# Nanobody design against an Xre/MbcA/ParS-like antitoxin domain

The target is an antitoxin Xre/MbcA/ParS-like toxin-binding domain-containing protein from Thauera.

Target sequence, possibly one domain of the protein: MLEAGEDAKRLILAGDDMLTVSVAAALTGCSVYELSRRRRSNLVLALSVLPGEGVGAYRFPAFQFEPRVCEVMPQLLALIGPGRAWQLYDFLRHPEPLLQGCIPLDLLRCGRAAEVMHVARSAARLEQGAH

Starting nanobody, numbered sequentially along the chain: QVQLQESGGGLVQPGGSLRLSCAASGDISRIDLIGWYRQSPGKQRELVATIEDDGRTYHVYSVKGRFTISRENAKNAWYLQMNSLKPEDTGVYYCHAMIDDYTQSWGQGTQVTVSS

The predicted pose of the binder on its target:
């Protein structure tokens, strides 16, 4: 149901690991303006409850800026494509059967990015094929 | 205008603790975001932690669990509690304020040296 999905998104985005644009810009050393440009160009992972909301409605998961994670974020964003930010978030945060039930984000943090990227490519091909 | 003054830096052994303080004066009601930044020798200034006017905090991954930013609401002071200090934490620590989402104010910096 859309209402339940939206409420779950609101809870996720209220977490302390979901950065406002000002904090994310401070963390990356760029302006709010530049970070917003990166969001629109699919160069950073940004989430909102509803698509097309103003810049203040977006939150930036902090994990993407960790050194071992940021190395692969451009590839992950390119694989999923624009407009699929929640699908990428869900992939990274949930147990993946093709990774023996491991959470992809945990594997990235442990330096096992090659395994995560291999599975991400397979998952992206299956989703694109379904559409 | 907002003026910021840091204190509490010093020399400490690895594994030790320090508490940095930032006192603000002037038109502090307009501060939207307080941050601690550090600059290590030969490196660019980098964010360490932030606290927003609603009390939300963020700590960069390299200090999460060791450092804590906090605000004293009855006083116009902010703190960075630094525990389990490592030699790589050595640097000049700056207090930073974002005012009205655009104007920035910086303190003079306080030296933190972690060395045996």
């Amino acid at each position: 149901m859309l209402e339940a999905g939206e409420d779950a998104k609101r809870l996720i985005l209220a977490g302390d690991d979901m950065l406002t644009v000002s904090v994310a810009a401070a963390l990356t050393g760029c302006s709010v303006y530049e970070l917003s440009r990166r969001r629109r160009s699919n160069l950073v992972l940004a989430l909102s409850v509803l698509p097309g909301e103003g810049v203040g409605a977006y939150r930036f998961p902090a994990f993407q800026f960790e050194p071992r994670v940021c190395e692969v974020m451009p590839q992950l964003l390119a694989l999923i494509g624009p407009g699929r930010a929640w699908q990428l978030y869900d992939f990274l945060r949930h147990p993946e059967p093709l990774l023996q039930g491991c959470i992809p984000l945990d594997l990235l943090r442990c330096g096992r990015a090659a395994e995560v990227m291999h599975v991400a490519r397979s998952a992206a091909r299956l989703e694109q094929g379904a559409h | 205008q907002v003026q910021l003054q840091e204190s509490g830096g010093g020399l400490v052994q690895p594994g030790g603790s320090l508490r940095l303080s930032c006192a603000a004066s002037g038109d502090i009601s307009r501060i939207d975001l307080i941050g601690w930044y550090r600059q290590s020798p030969g490196k660019q200034r980098e964010l360490v932690a932030t606290i927003e006017d609603d009390g939300r905090t963020y700590h960069v991954y390299s200090v999460k669990g060791r450092f804590t930013i906090s605000r004293e609401n009855a006083k116009n002071a902010w703190y960075l509690q630094m525990n389990s200090l490592k030699p790589e934490d050595t640097g000049v620590y700056y207090c930073h304020a974002m005012i009205d989402d655009y104007t920035q104010s910086w303190g003079q910096g306080t030296q933190v040296t972690v060395s045996s």

All structures and binding changes here are computational predictions, not experimental observations.

## Round 1: T50I and Y58F

The interface after T50I and Y58F, both in CDR2, is plausibly less stable than in the starting design, our first baseline. There, T50 grazes target V23, while Y58 packs against target L19, V23, L27 and A62. Both mutations remove a hydroxyl, and isoleucine also adds bulk. The variant has no reliable pose, so contacts cannot show which change matters. Neither is kept.

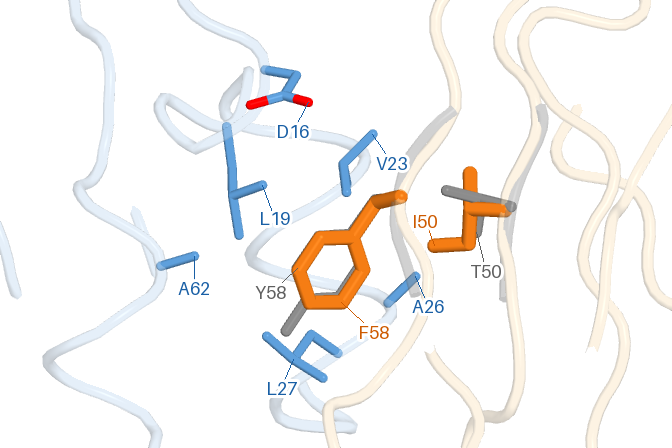
Y58F and T50I near target L19, V23, A26, L27 and A62, with old side chains gray, new ones orange and target residues blue. Each close-up shows one of several predicted models, with close polar atoms joined by dashes; the text follows the consensus of the predictions, so the two can differ.

## Round 2: Y58F and Y102R

The variant with Y58F in CDR2 and Y102R in CDR3 should bind more tightly than the baseline. F58 keeps tyrosine's packing on target L19, V23, L27 and A62, a nonpolar patch suited to a plain aromatic ring. Position 102 has no persistent target contact with either residue, so the contacts leave the gain unexplained. Both mutations enter the baseline.

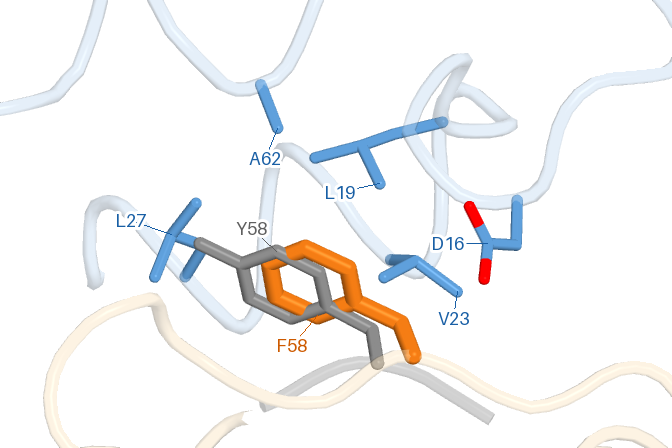
Y58F beside target L19, V23, L27 and A62.

## Round 3: L33G and E52Q

The predicted verdict on L33G in CDR1 and E52Q in CDR2 is greatly reduced binding. In the baseline, L33 lightly touches target S22 and V23, and E52 hydrogen-bonds to target T20 while packing on V23. Glycine removes a side chain and loosens the backbone, and glutamine removes a charge. Either could unsettle the site, but the variant's placement is too uncertain to tell. Both are dropped.

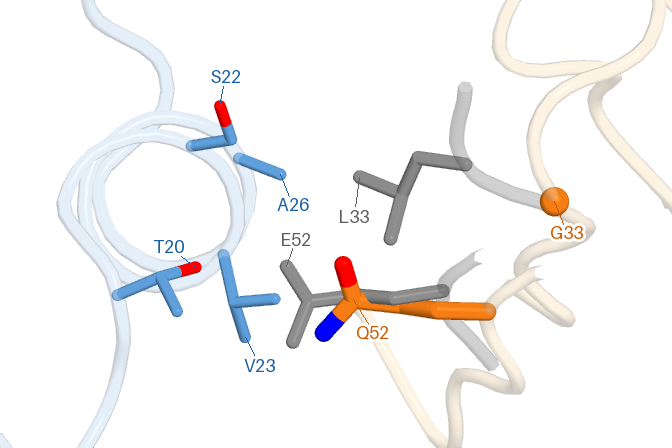
E52Q and L33G with target T20, S22, V23 and A26.

## Round 4: F58K

The interface after F58K in CDR2 is plausibly far less stable. The baseline's ring lies against target L19, V23, L27 and A62, whereas the lysine variant cannot be placed with confidence. A flexible, charged chain is probably a poor cover for this hydrophobic surface, since burying its charge costs favorable contact with water. F58 stays.

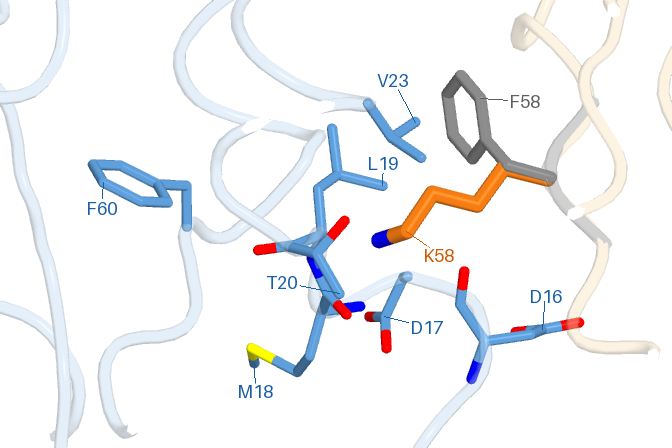
F58K laid onto the earlier design's pose, near target D16, L19, T20 and V23.

## Round 5: E52S

The E52S variant should bind less tightly than the baseline. This CDR2 glutamate supplies a hydrogen bond to target T20 and packing on target V23. Serine can also hydrogen-bond, but it is uncharged and may be too short to do either job. That remains an inference, as the variant yields no dependable pose. E52 is retained.

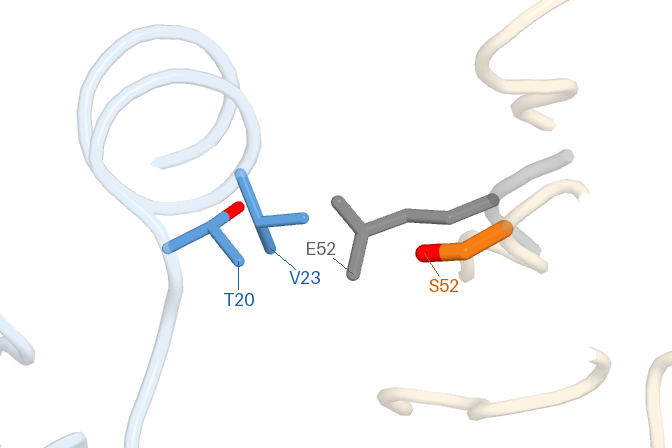
E52S next to target T20 and V23.

## Round 6: D101E

The predicted verdict on D101E in CDR3 is improved binding. Aspartate only brushes target S22. Glutamate, with the same charge and one more methylene, brushes target V32 as well, and binder L33 now packs on target S22. The extra reach may help the loops settle against the target, though the contact changes are modest. E101 is carried forward.

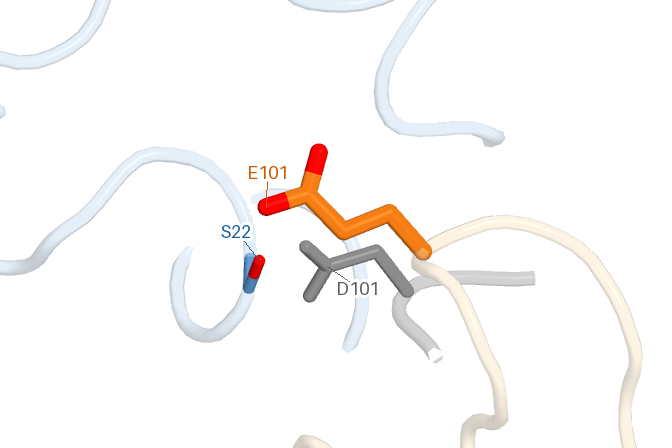
D101E near target S22.

## Round 7: L33A and F58L

The interface after L33A in CDR1 and F58L in CDR2 is plausibly much less stable. In the baseline, L33 packs on target S22 and V23, and F58 on target L19, V23, L27 and A62. Both replacements are nonpolar but smaller, so they may leave gaps around target V23. No trustworthy pose emerges, and the two effects cannot be separated. The baseline stands.

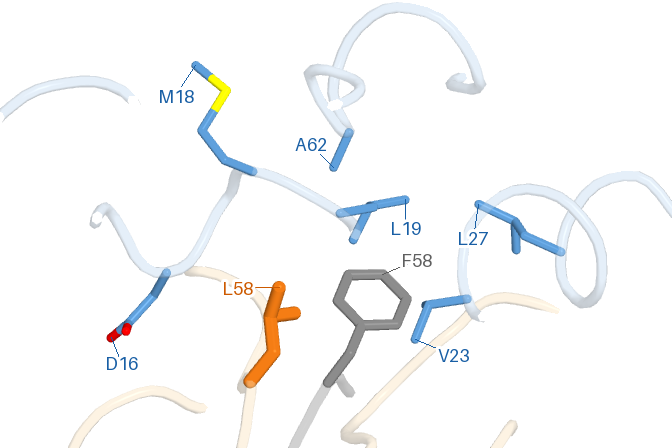
F58L with target L19, V23, L27 and A62.

## Round 8: D32F

The D32F variant should bind far more tightly than the baseline. In CDR1, aspartate makes no lasting target contact, while phenylalanine packs on target S22 and V32. The pose shifts: binder M98 gains packing on target S22, A25 and A26, and binder F58 loses target A62. The ring probably provides a hydrophobic anchor that also brings CDR3 against the target's helical surface. This variant becomes the baseline.

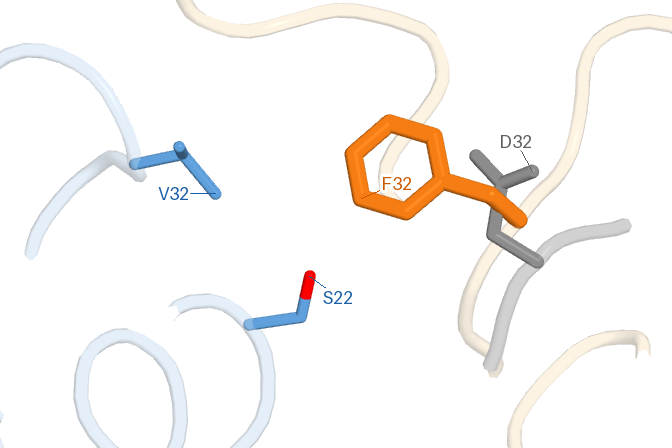
D32F beside target S22 and V32.

## Round 9: F58Y and M98I

The predicted verdict on F58Y in CDR2 and M98I in CDR3 is reduced binding. Y58 keeps target L19 and V23 but loses L27. M98 spans target S22, A25 and A26, whereas I98 keeps S22 and trades both alanines for target V32.

Binder F32 loses target V32, and binder R102 loses a hydrogen bond to target Y33, although binder E52 gains packing on target T20. Branched isoleucine may fit less well than flexible methionine, but this pair does not isolate it. Neither mutation is kept.

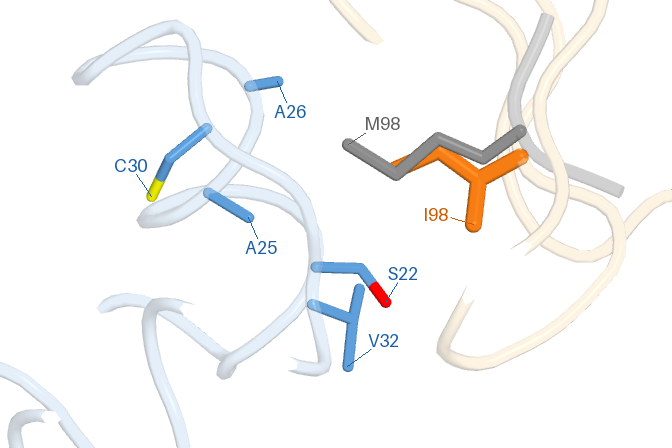
M98I among target S22, A25, A26 and V32.

## Round 10: L33I

The interface after L33I in CDR1 is plausibly less stable. Isoleucine packs on target S22 and V23 just as leucine does, but binder M98 loses its packing on S22. The two side chains are equal in size and similarly hydrophobic, which points to shape: branching nearer the backbone may disturb neighboring packing. L33 stays.

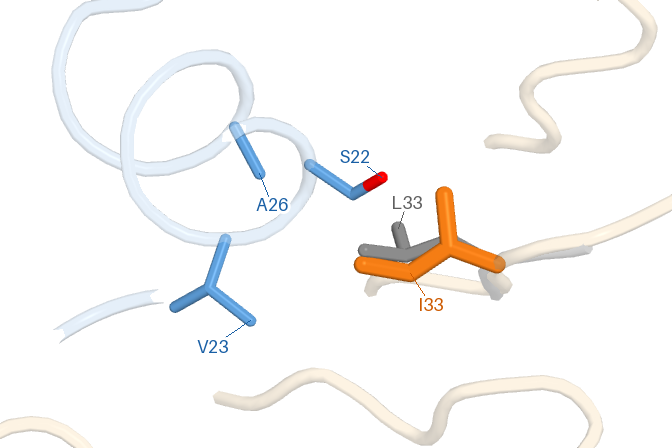
L33I with target S22, V23 and A26.

## Round 11: E101G

The E101G variant should bind far less tightly than the baseline. In the baseline pose, this CDR3 glutamate packs on target V32 and Y33 and forms backbone-to-backbone hydrogen bonds with them. Glycine retains only a faint touch on Y33. Binder F32 also loses target S22 and V32, and framework Y37 loses its hydrogen bond to the backbone of target A26.

Binder R56 regains hydrogen bonds to the backbone of target G15 and M18, and binder F58 regains target A62, recalling the earlier pose. Glycine can make backbone bonds, so the likelier problem is lost side-chain packing and a floppier loop. E101 is retained.

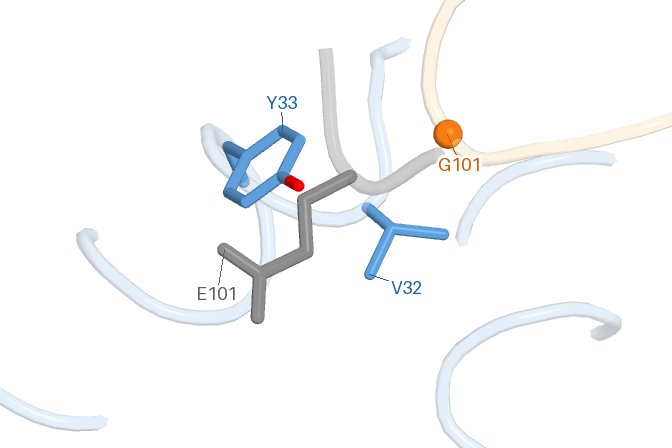
E101G beside target V32 and Y33.

## Round 12: R56I and Q104I

The predicted verdict on R56I in CDR2 and Q104I in CDR3 is reduced binding. R56 sits near the like charge of target R59, and isoleucine removes that pairing without making a steady contact. Q104 skims target C30 and S31, while I104 packs on S31. Both changes look harmless or helpful locally, so the contacts do not account for the loss. Both are discarded.

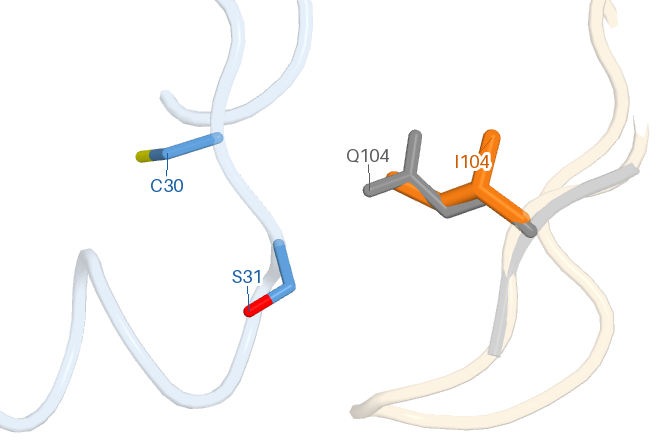
Q104I near target C30 and S31.

## Round 13: T50A and F58Y

The interface after T50A and F58Y in CDR2 is plausibly about as stable as before. Alanine gives up threonine's slight contact with target V23 and A26. Y58 preserves the ring's packing on target L19, V23 and L27, and binder E52 adds packing on target T20. The threonine contacts seem to contribute little. With no gain, the baseline is unchanged.

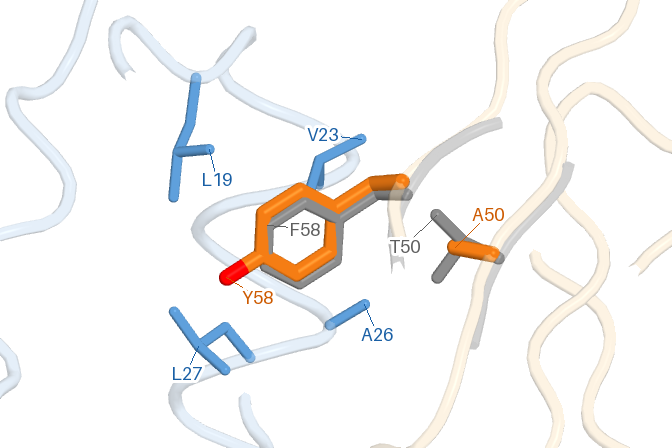
F58Y and T50A with target L19, V23, A26 and L27.

## Round 14: R56S and E101Y

The variant with R56S in CDR2 and E101Y in CDR3 should bind much less tightly than the baseline. Serine removes the positive charge near target R59 and makes no stable contact. Y101 keeps the backbone hydrogen bonds with target V32 and Y33 but packs only on V32, and binder M98 loses target S22.

Those backbone bonds alone seem insufficient. The bulky ring may fit poorly, or losing R56 may cost more than its contacts suggest. Neither mutation is kept.

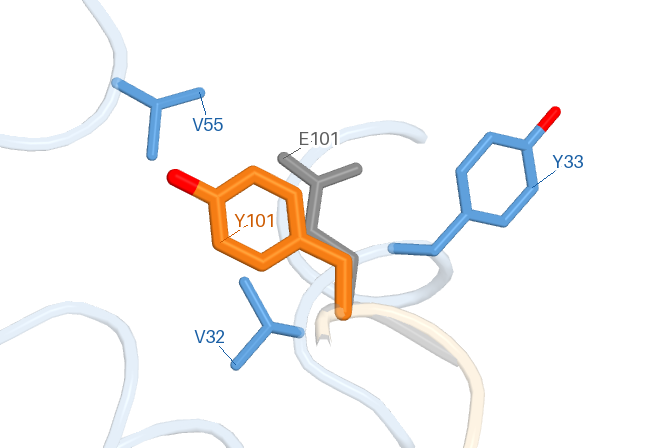
E101Y near target V32, Y33 and V55.

## Round 15: F32Y and F58Y

The predicted verdict on F32Y in CDR1 and F58Y in CDR2 is reduced binding. Y32 holds on to target S22 but loses V32, and Y58 holds target L19 and V23 but loses L27. Binder E52 gains packing on target T20. Each ring acquires a hydroxyl and loses a nonpolar partner. Since Y58 is tolerated in round 13, position 32 is the likelier cause. Both phenylalanines stay.

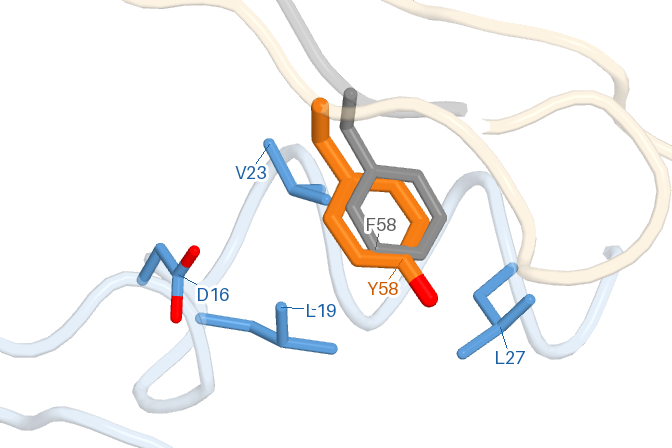
F58Y beside target L19, V23 and L27.

## Round 16: R102Y

The interface after R102Y in CDR3 is plausibly about as stable as the baseline's. Arginine both hydrogen-bonds to and packs on target Y33. Tyrosine keeps only the packing, and binder E52 adds packing on target T20. The hydrogen bond appears dispensable when an aromatic ring takes arginine's place. R102 remains in the baseline.

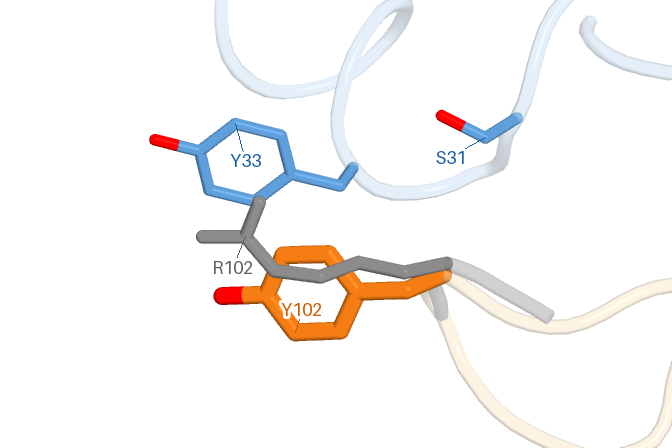
R102Y next to target S31 and Y33.

## Round 17: F32D and R102Y

The variant with F32D in CDR1 and R102Y in CDR3 should bind less tightly than the baseline. D32 replaces the ring's packing on target S22 and V32 with a hydrogen bond to S22. The changes at binder positions 102 and 52 match round 16, where R102Y alone is neutral. That points to F32D, and suggests a polar bond here cannot replace hydrophobic packing. The pair is dropped.

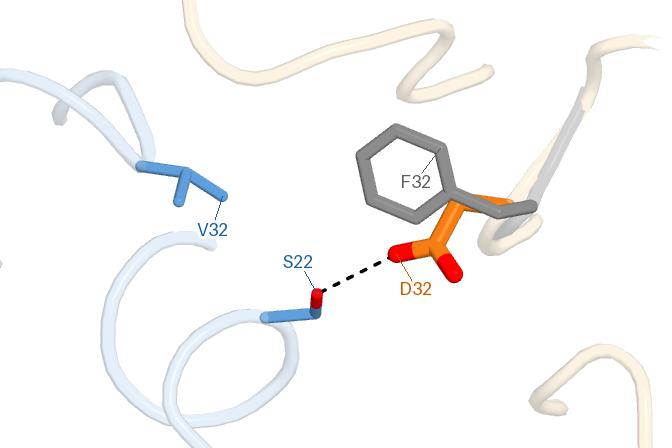
F32D with target S22 and V32.

## Round 18: F58Y

The predicted verdict on F58Y alone is essentially unchanged binding. The CDR2 ring still packs on target L19 and V23, though it loses L27. Either aromatic residue therefore seems acceptable, which implicates M98I in round 9 and F32Y in round 15. Because Y58F and Y102R can each be reversed at little cost in this background, the source of round 2's gain remains unresolved. F58 stays.

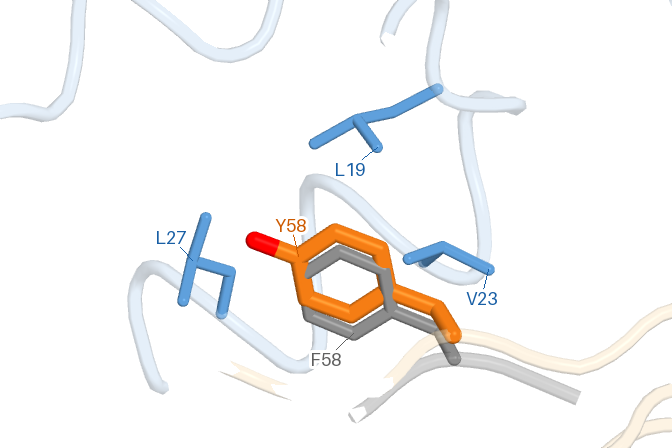
F58Y against target L19, V23 and L27.

## The resulting design

The best design is the round 8 baseline, carrying D32F, Y58F, D101E and Y102R. It is predicted to bind far more tightly than the starting nanobody, with a confidently modelled interface.

Final sequence: QVQLQESGGGLVQPGGSLRLSCAASGDISRIFLIGWYRQSPGKQRELVATIEDDGRTFHVYSVKGRFTISRENAKNAWYLQMNSLKPEDTGVYYCHAMIDERTQSWGQGTQVTVSS

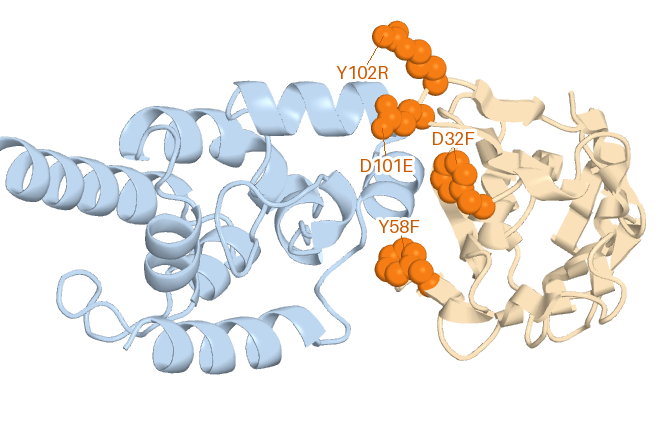
The final complex, with the target pale blue, the binder pale orange and side chains that differ from the start as orange spheres.

## What this target wants from a binder

The predictions favor close, mostly nonpolar packing on the target's helical residues S22, V23, A25, A26, L27, V32 and Y33. On the binder, phenylalanine at 32 gives the largest single gain, covering target S22 and V32. Leucine at 33 and methionine at 98 fill in around target S22, and position 58 suits either phenylalanine or tyrosine over target L19 and V23. Framework Y37 and L47, both left unmutated, contact target A26, with L47 also covering L27.

Glutamate is favored at binder position 52, where it hydrogen-bonds to target T20, and at 101, where it packs on target V32 and Y33 and pairs with their backbone. Position 102 accepts arginine or tyrosine against target Y33, and 50 appears to tolerate alanine.

The predictions argue against lysine at binder position 58, glycine at 101, serine at 52, aspartate or tyrosine at 32, and isoleucine at 33 or, probably, 98. Shrinking L33 and replacing R56 also fare poorly, though each is tested only alongside another mutation.